User: Here is the target, a type II toxin-antitoxin system RelE/ParE family toxin from bacteria: MKIVWTQLALADLDAAYNYIAASNPNAAIDIIDHIEKALDQLIKYPEIGQFCRFPGTRELIITRTPFIIPYRVQADQIEILAIIHGARRWSDKL

Here is the starting binder, a nanobody: QVQLQESGGGLVQAGGSLRLSCAASGTSLTLSILGWYRQAPGKEREFVATILFSGGTNYADSVKGRFTISRDNAKNTVYLQMNSLKPEDTAVYYCAVDRSRYGDYDYWGQGTQVTVSS

Predicted starting complex, target first:
Amino acid sequence: MKIVWTQLALADLDAAYNYIAASNPNAAIDIIDHIEKALDQLIKYPEIGQFCRFPGTRELIITRTPFIIPYRVQADQIEILAIIHGARRWSDKL
Amino acid sequence: QVQLQESGGGLVQAGGSLRLSCAASGTSLTLSILGWYRQAPGKEREFVATILFSGGTNYADSVKGRFTISRDNAKNTVYLQMNSLKPEDTAVYYCAVDRSRYGDYDYWGQGTQVTVSS
Repeated sequence: MKIVWTQLALADLDAAYNYIAASNPNAAIDIIDHIEKALDQLIKYPEIGQFCRFPGTRELIITRTPFIIPYRVQADQIEILAIIHGARRWSDKL
Repeated sequence: QVQLQESGGGLVQAGGSLRLSCAASGTSLTLSILGWYRQAPGKEREFVATILFSGGTNYADSVKGRFTISRDNAKNTVYLQMNSLKPEDTAVYYCAVDRSRYGDYDYWGQGTQVTVSS
């Protein structure tokens, strides 16, 4: 089982890093570390995320961060679709 | 084991161009912040450029508009295109990888010499 990043998800990662690093570069690096830790768990437990609004997709909440990762499990790979700021998502759901 | 190997340095006349390459082995660069640094004789190592995961870049003021950092994740390689070179750009150039993994430290290459003659 391997992680595959879409270009959109990598661009979201750039944006998340830049947003945080503008005021706290060490916190921006810590966010990347949290994402890597969460993806290591996702490799072990691909179905740990909840089903989301798109068919065949799940969402992984990155604890201690505001970020949510939509992903898809396909054959022997996990496709990372995006990185979404949870505050925007919560306002849509209310 | 992570290894970084720079190449592409050399002697060039002022106004000329060089392209530096840094190939990594032992790790994937996809989730790494990549950078170039340089050290002139008798000076401290200084920042040149960084590139983020999908291509966001930042440059030292002294090189903006002349240098371009890029990455090729498929080749596990980071590049520095250096145009309009000046004698002040003479230095050993190092590539660096900022590992996002737990407790890991930055990795540095051995460096490649760039000499710009006037």

Where do they meet?

Expert: On a mostly helical face of the toxin. Numbering sequentially along each chain, the binder's CDR2 loop sits against target Asp14 and its neighbours, CDR1 touches target Trp5, Tyr17 and Glu36, and CDR3 also reaches Glu36. All structures and binding outcomes here are computed, not measured. Each step mutates the parent, the best binder so far.

User: Arg101 in CDR3 makes a backbone hydrogen bond to target Glu36. With p.Arg101Tyr, would the binder hold on more firmly?

Expert: No, less firmly, by prediction. No reliable pose emerges. Losing a positive charge near target Asp33 and Glu36 may be the cost.

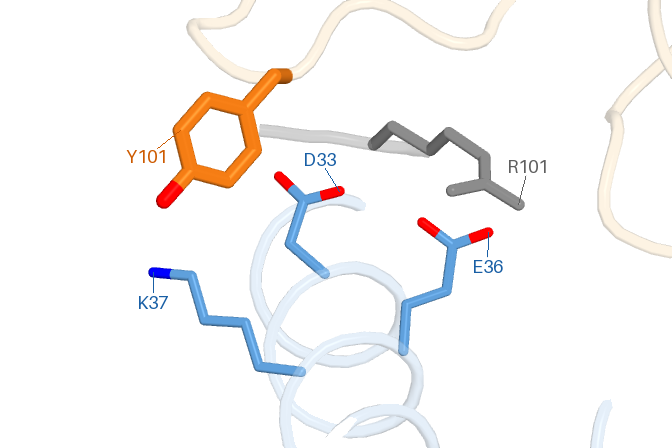
p.Arg101Tyr overlaid on the parent's pose near target Asp33, Glu36 and Lys37, with the old side chain gray, the new orange and target residues blue. In every panel, a dashed line is a polar contact in that particular model; the text goes by what most predictions agree on, which may be fewer bonds.

User: Leu31 in CDR1 rests against target Trp5 and Glu36. Is p.Leu31Gln a gain or a loss?

Expert: A predicted loss, with no dependable placement. A polar amide probably suits the tryptophan ring less than leucine does.

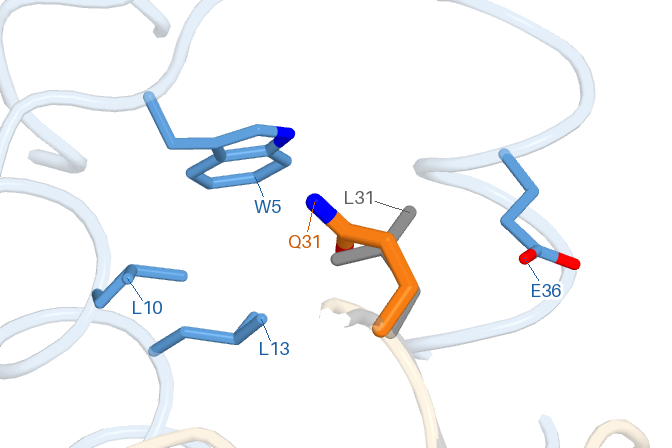
p.Leu31Gln overlaid on the parent's pose near target Trp5 and Glu36.

User: Leu52 lies against target Asp14 and Tyr17. In CDR3, Ser100 grazes target Ile32, Asp33 and Glu36, while Tyr102 has no lasting contact. Would p.Leu52Phe/p.Ser100Ile/p.Tyr102Phe make binding worse or better?

Expert: Worse, as modelled, and the pose becomes uncertain. Added bulk may crowd the interface, but no single mutation can be blamed.

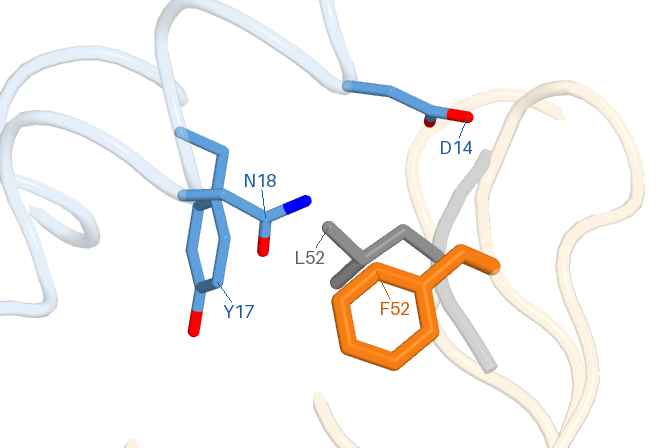
p.Leu52Phe beside target Asp14, Tyr17 and Asn18.

User: Asn58 in CDR2 has no regular partner on the target. How does p.Asn58Asp alter recognition?

Expert: Predicted recognition worsens, and the binder finds no settled position. The contacts don't explain why.

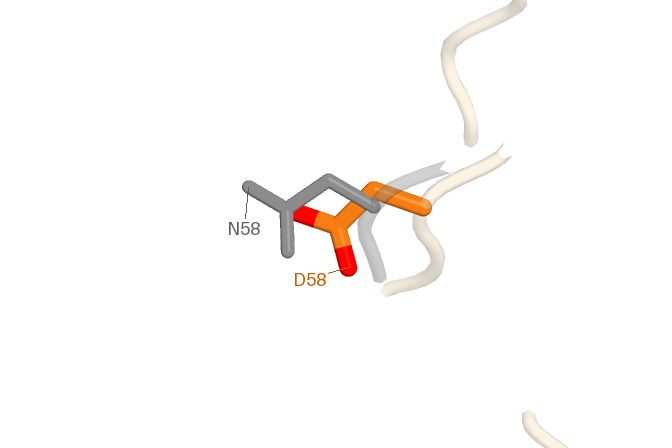
p.Asn58Asp, with no target residue close enough to draw.

User: Ser54 touches target Leu10 and Ala11 and hydrogen bonds to target Asp14, which also has backbone bonds with Ser54 and Gly56. Would p.Ser54Val/p.Gly56Asp tighten or loosen the grip?

Expert: Loosen it, the predictions suggest, leaving no clear pose. Removing a hydroxyl and adding an acid could each be unwelcome beside target Asp14.

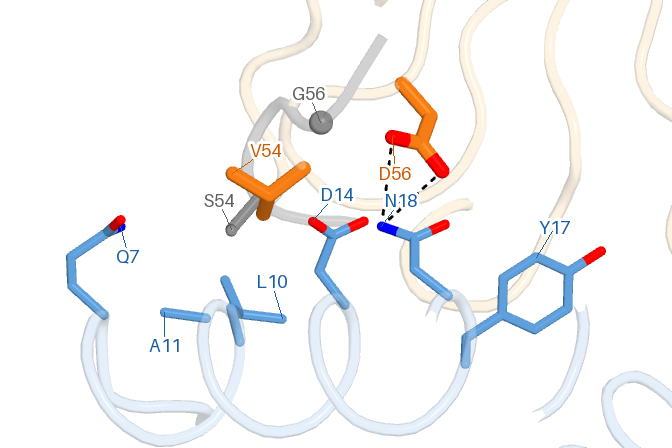
p.Ser54Val/p.Gly56Asp near target Leu10, Ala11 and Asp14.

User: Gly56 has that backbone bond, while neighbouring Thr57 makes no consistent contact. Does p.Gly56Ser/p.Thr57Ala strengthen binding?

Expert: Yes, predicted binding strengthens greatly, and this becomes the parent. Ser56 only brushes target Asp14, Ala57 has no stable partner, and binder Phe53 now also presses against Asp14. The loop may sit more favorably, but these modest changes don't explain so large a gain or show which mutation matters.

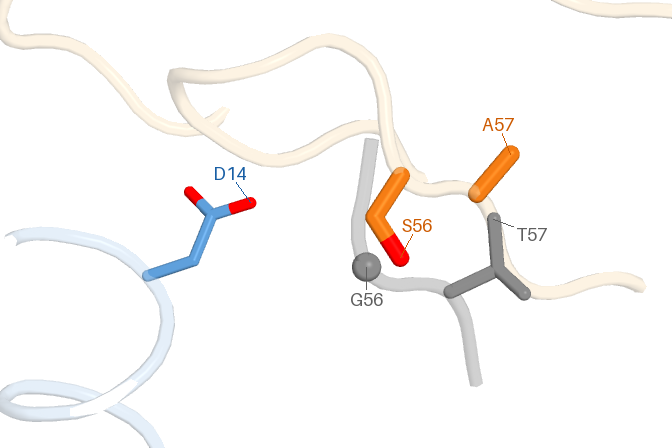
p.Gly56Ser/p.Thr57Ala with target Asp14.

User: Phe53 nestles among target Leu13, Asp14, Tyr17 and Ile32, with a backbone bond to Asp14. Would p.Phe53Ser give a firmer hold?

Expert: No, the expected hold is far weaker, with no trustworthy pose. Small, polar serine presumably leaves this largely hydrophobic patch unfilled.

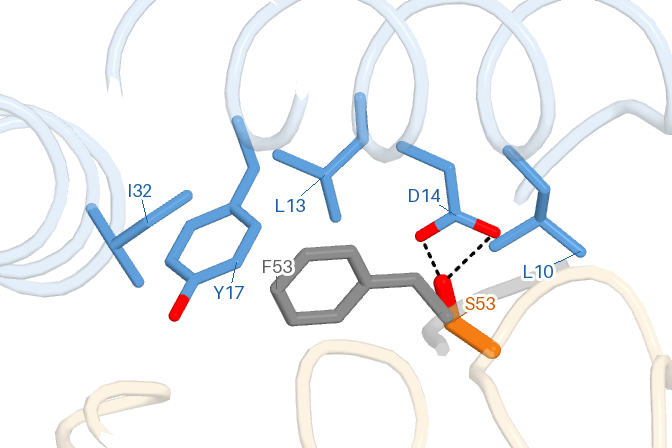
p.Phe53Ser among target Leu13, Tyr17 and Ile32.

User: Ser54 now touches target Leu10, with backbone bonds to target Gln7 and Asp14 and another hydrogen bond to Asp14. Gly103 in CDR3 skims target Asn26. Is p.Ser54Val/p.Gly103Glu a gain or a loss?

Expert: Seemingly a loss, by computation. Val54 contacts target Leu10 and Ala11 but keeps only its backbone bond to Asp14, and Glu103 finds no steady partner. Binder Gly55 and Ser56 gain backbone bonds to target Asp14, and Ser56 bonds to target Asn18. A branched residue in the turn, or the added negative charge, may outweigh those gains.

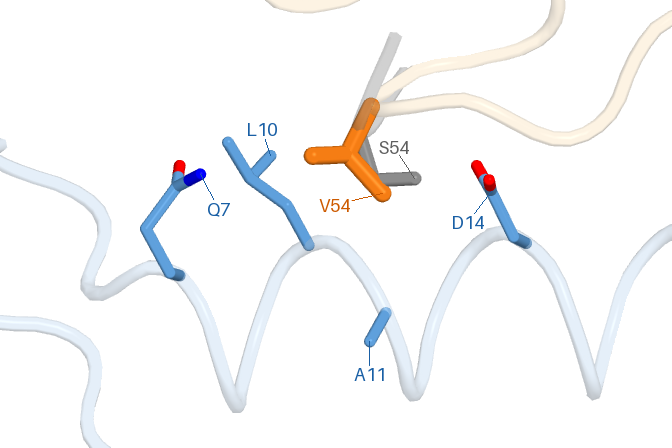
p.Ser54Val near target Gln7, Leu10, Ala11 and Asp14.

User: Back at Phe53, against target Leu13, Tyr17 and Ile32, would p.Phe53Val be worse or better?

Expert: Far worse in the predictions, with no convincing placement. Since serine also fares badly, the patch probably needs reach as well as hydrophobicity.

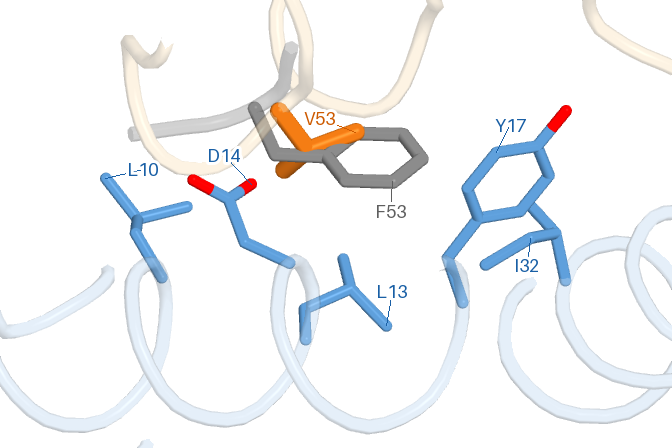
p.Phe53Val overlaid on the parent's pose among target Leu13, Tyr17 and Ile32.

User: Tyr102 lightly touches target Asn26. How does p.Tyr102Ser alter recognition?

Expert: Modelled recognition is about unchanged, so the parent stays. Serine makes the same glancing contact, suggesting that the ring contributes little.

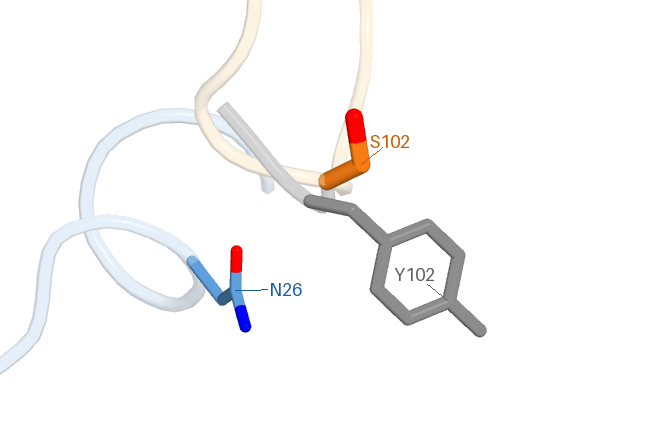
p.Tyr102Ser beside target Asn26.

User: Ser54 still contacts target Gln7, Leu10 and Asp14. Would p.Ser54Gly tighten or loosen the grip?

Expert: Tighten it, by prediction, making this the parent. Gly54 keeps both backbone bonds and gives up serine's other contacts. Binder Gly55 and Ser56 gain backbone bonds to target Asp14, and Ser56 adds a further hydrogen bond there, while Phe53 stops leaning on it. Glycine's flexibility probably helps the turn wrap around the carboxylate.

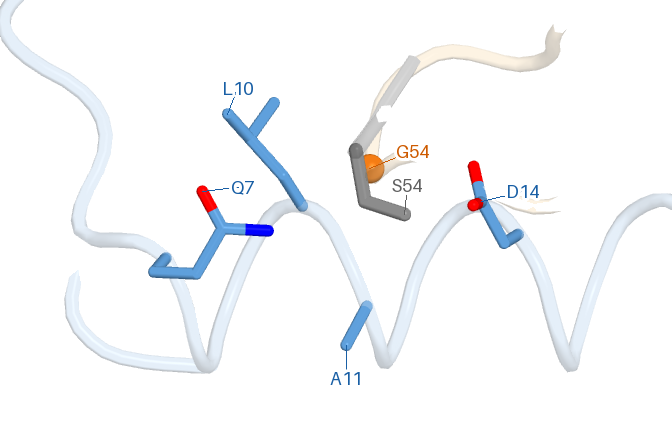
p.Ser54Gly near target Gln7, Leu10 and Asp14.

User: Phe53 contacts target Leu13, Tyr17 and Ile32, while Ser56 rests on target Asp14 and bonds to it. Does p.Phe53Met/p.Ser56Ala strengthen binding?

Expert: No, computed binding weakens. Both keep their backbone bonds, but Met53 misses target Tyr17, and Ala56 loses the extra hydrogen bond to target Asp14. Either the missing ring or the missing hydroxyl could be responsible.

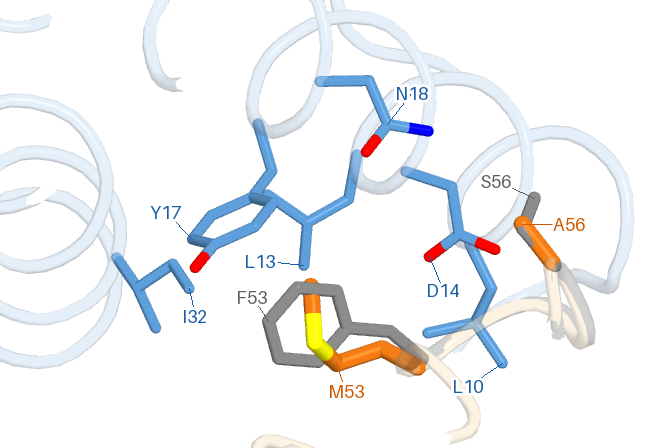
p.Phe53Met/p.Ser56Ala near target Leu13, Asp14, Tyr17 and Ile32.

User: Gly54 has backbone bonds to target Gln7 and Asp14, Gly55 has one to Asp14, and CDR3's Arg99 forms a salt bridge with target Glu36. Would p.Gly54Asp/p.Gly55Asp/p.Arg99His hold more firmly?

Expert: No, far less firmly, as modelled, and the pose is unresolved. Two acids likely repel target Asp14, and mostly neutral histidine is a poor salt bridge partner, though these effects can't be separated.

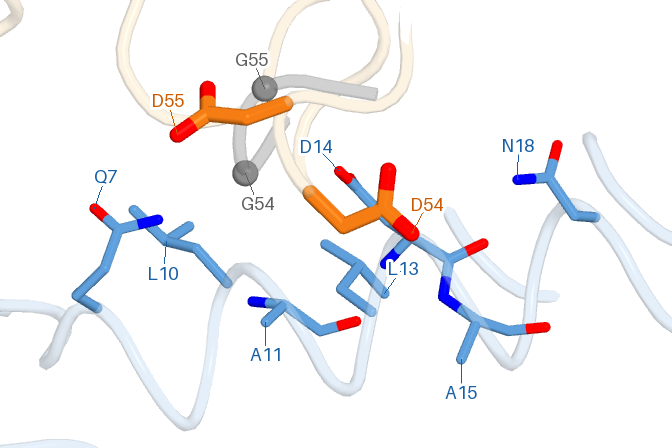
p.Gly54Asp/p.Gly55Asp overlaid on the parent's pose near target Gln7, Ala11 and Asp14.

User: Gly54 and Ser56 both bond to target Asp14. Is reverting them, p.Gly54Ser/p.Ser56Gly, a gain or a loss?

Expert: A computed loss. Ser54 regains its extra bond to target Asp14 and touches target Leu10 and Ala11, and Phe53 leans on Asp14 again. However, Gly55 loses its backbone bond and Gly56 scarcely reaches the aspartate. Engaging the whole turn seems preferable.

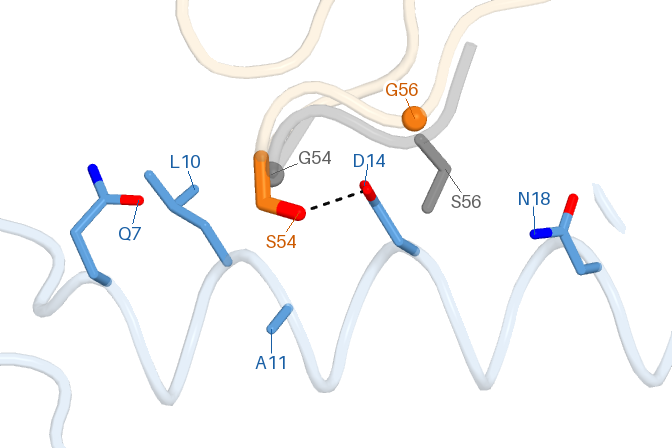
p.Gly54Ser/p.Ser56Gly near target Leu10, Ala11 and Asp14.

User: Ser32 in CDR1, Asn58 in CDR2 and Asp98 in CDR3 all lack lasting target contacts. Would p.Ser32Arg/p.Asn58Asp/p.Asp98Ser make binding worse or better?

Expert: Better, by prediction, and all three carry forward. Arg32 takes over the salt bridge to target Glu36 from binder Arg99, while Asp58 and Ser98 remain without partners. Binder Ser100 replaces Arg101 against target Ile29, and Ser56 loses its extra bond to target Asp14. The new bridge plausibly helps, but its effect isn't isolated. Notably, p.Asn58Asp alone is a loss in the starting binder.

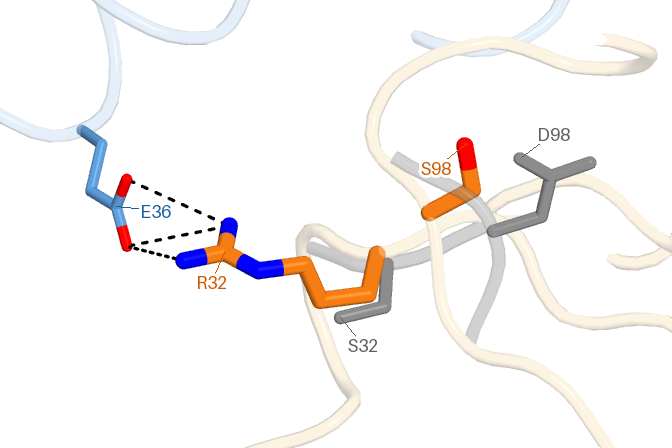
p.Ser32Arg/p.Asp98Ser with target Glu36.

User: Leu31 lies against target Trp5 and Glu36, and Ser100 against target Ile29. Would p.Leu31Val/p.Ser100Asp tighten or loosen the grip?

Expert: It is expected to loosen. Both positions keep their partners and Phe53 adds contact with target Asp14, so the contacts offer little explanation. Shorter valine may fit less snugly, or the new acid may be repelled by this acidic face.

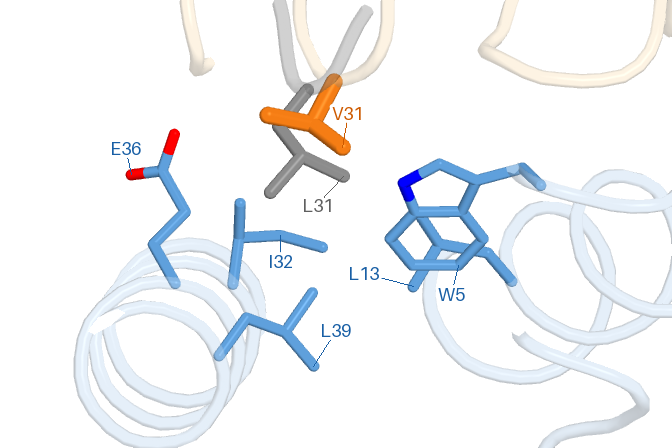
p.Leu31Val near target Trp5, Glu36 and Leu39.

User: Leu52 sits against target Asp14 and Tyr17. Does p.Leu52Trp strengthen binding?

Expert: No, predicted binding gets much weaker. Trp52 keeps those partners and adds target Asn18, while binder Phe53 and Tyr102 gain contact with target Asp14 and Ala21, respectively. But Gly55 and Ser56 lose their backbone bonds to Asp14, and Ser56 no longer rests on it. The bulky ring probably pries the turn away.

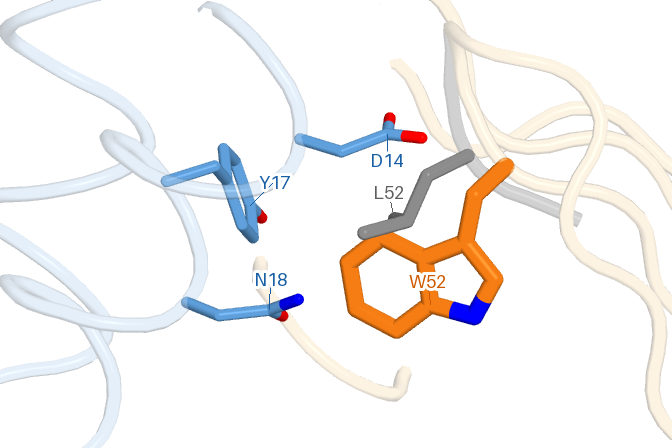
p.Leu52Trp beside target Asp14, Tyr17 and Asn18.

User: Which design comes out best?

Expert: The one carrying p.Ser32Arg/p.Ser54Gly/p.Gly56Ser/p.Thr57Ala/p.Asn58Asp/p.Asp98Ser. It has a confidently modelled interface and is predicted to bind far better than the start: QVQLQESGGGLVQAGGSLRLSCAASGTSLTLRILGWYRQAPGKEREFVATILFGGSADYADSVKGRFTISRDNAKNTVYLQMNSLKPEDTAVYYCAVSRSRYGDYDYWGQGTQVTVSS

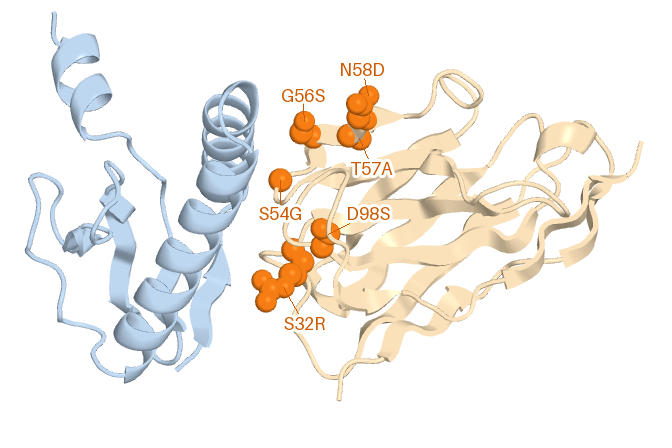
The final complex, with the target pale blue, the binder pale orange and side chains that differ from the start as orange spheres.

User: What does this target want from a binder?

Expert: The predictions favor a compact turn, Gly54, Gly55 and Ser56, making backbone bonds to target Asp14. Beside it, they favor aromatic Phe53 against target Leu13, Tyr17 and Ile32, and moderately sized Leu52, which joins binder Ile33 on that tyrosine. Hydrophobic Leu31 covers target Trp5. Positive charge appears to suit the acidic edge, where binder Arg32 pairs with target Glu36 and binder Arg99 with target Asp33, while binder Arg101 bonds to target Tyr17 and Asn18.

They disfavor shrinking binder position 53, enlarging 52, making 31 polar or replacing Arg101 with tyrosine. Valine at 54 and acids at 54 to 56 also look unfavorable, though that evidence comes only from combined mutations.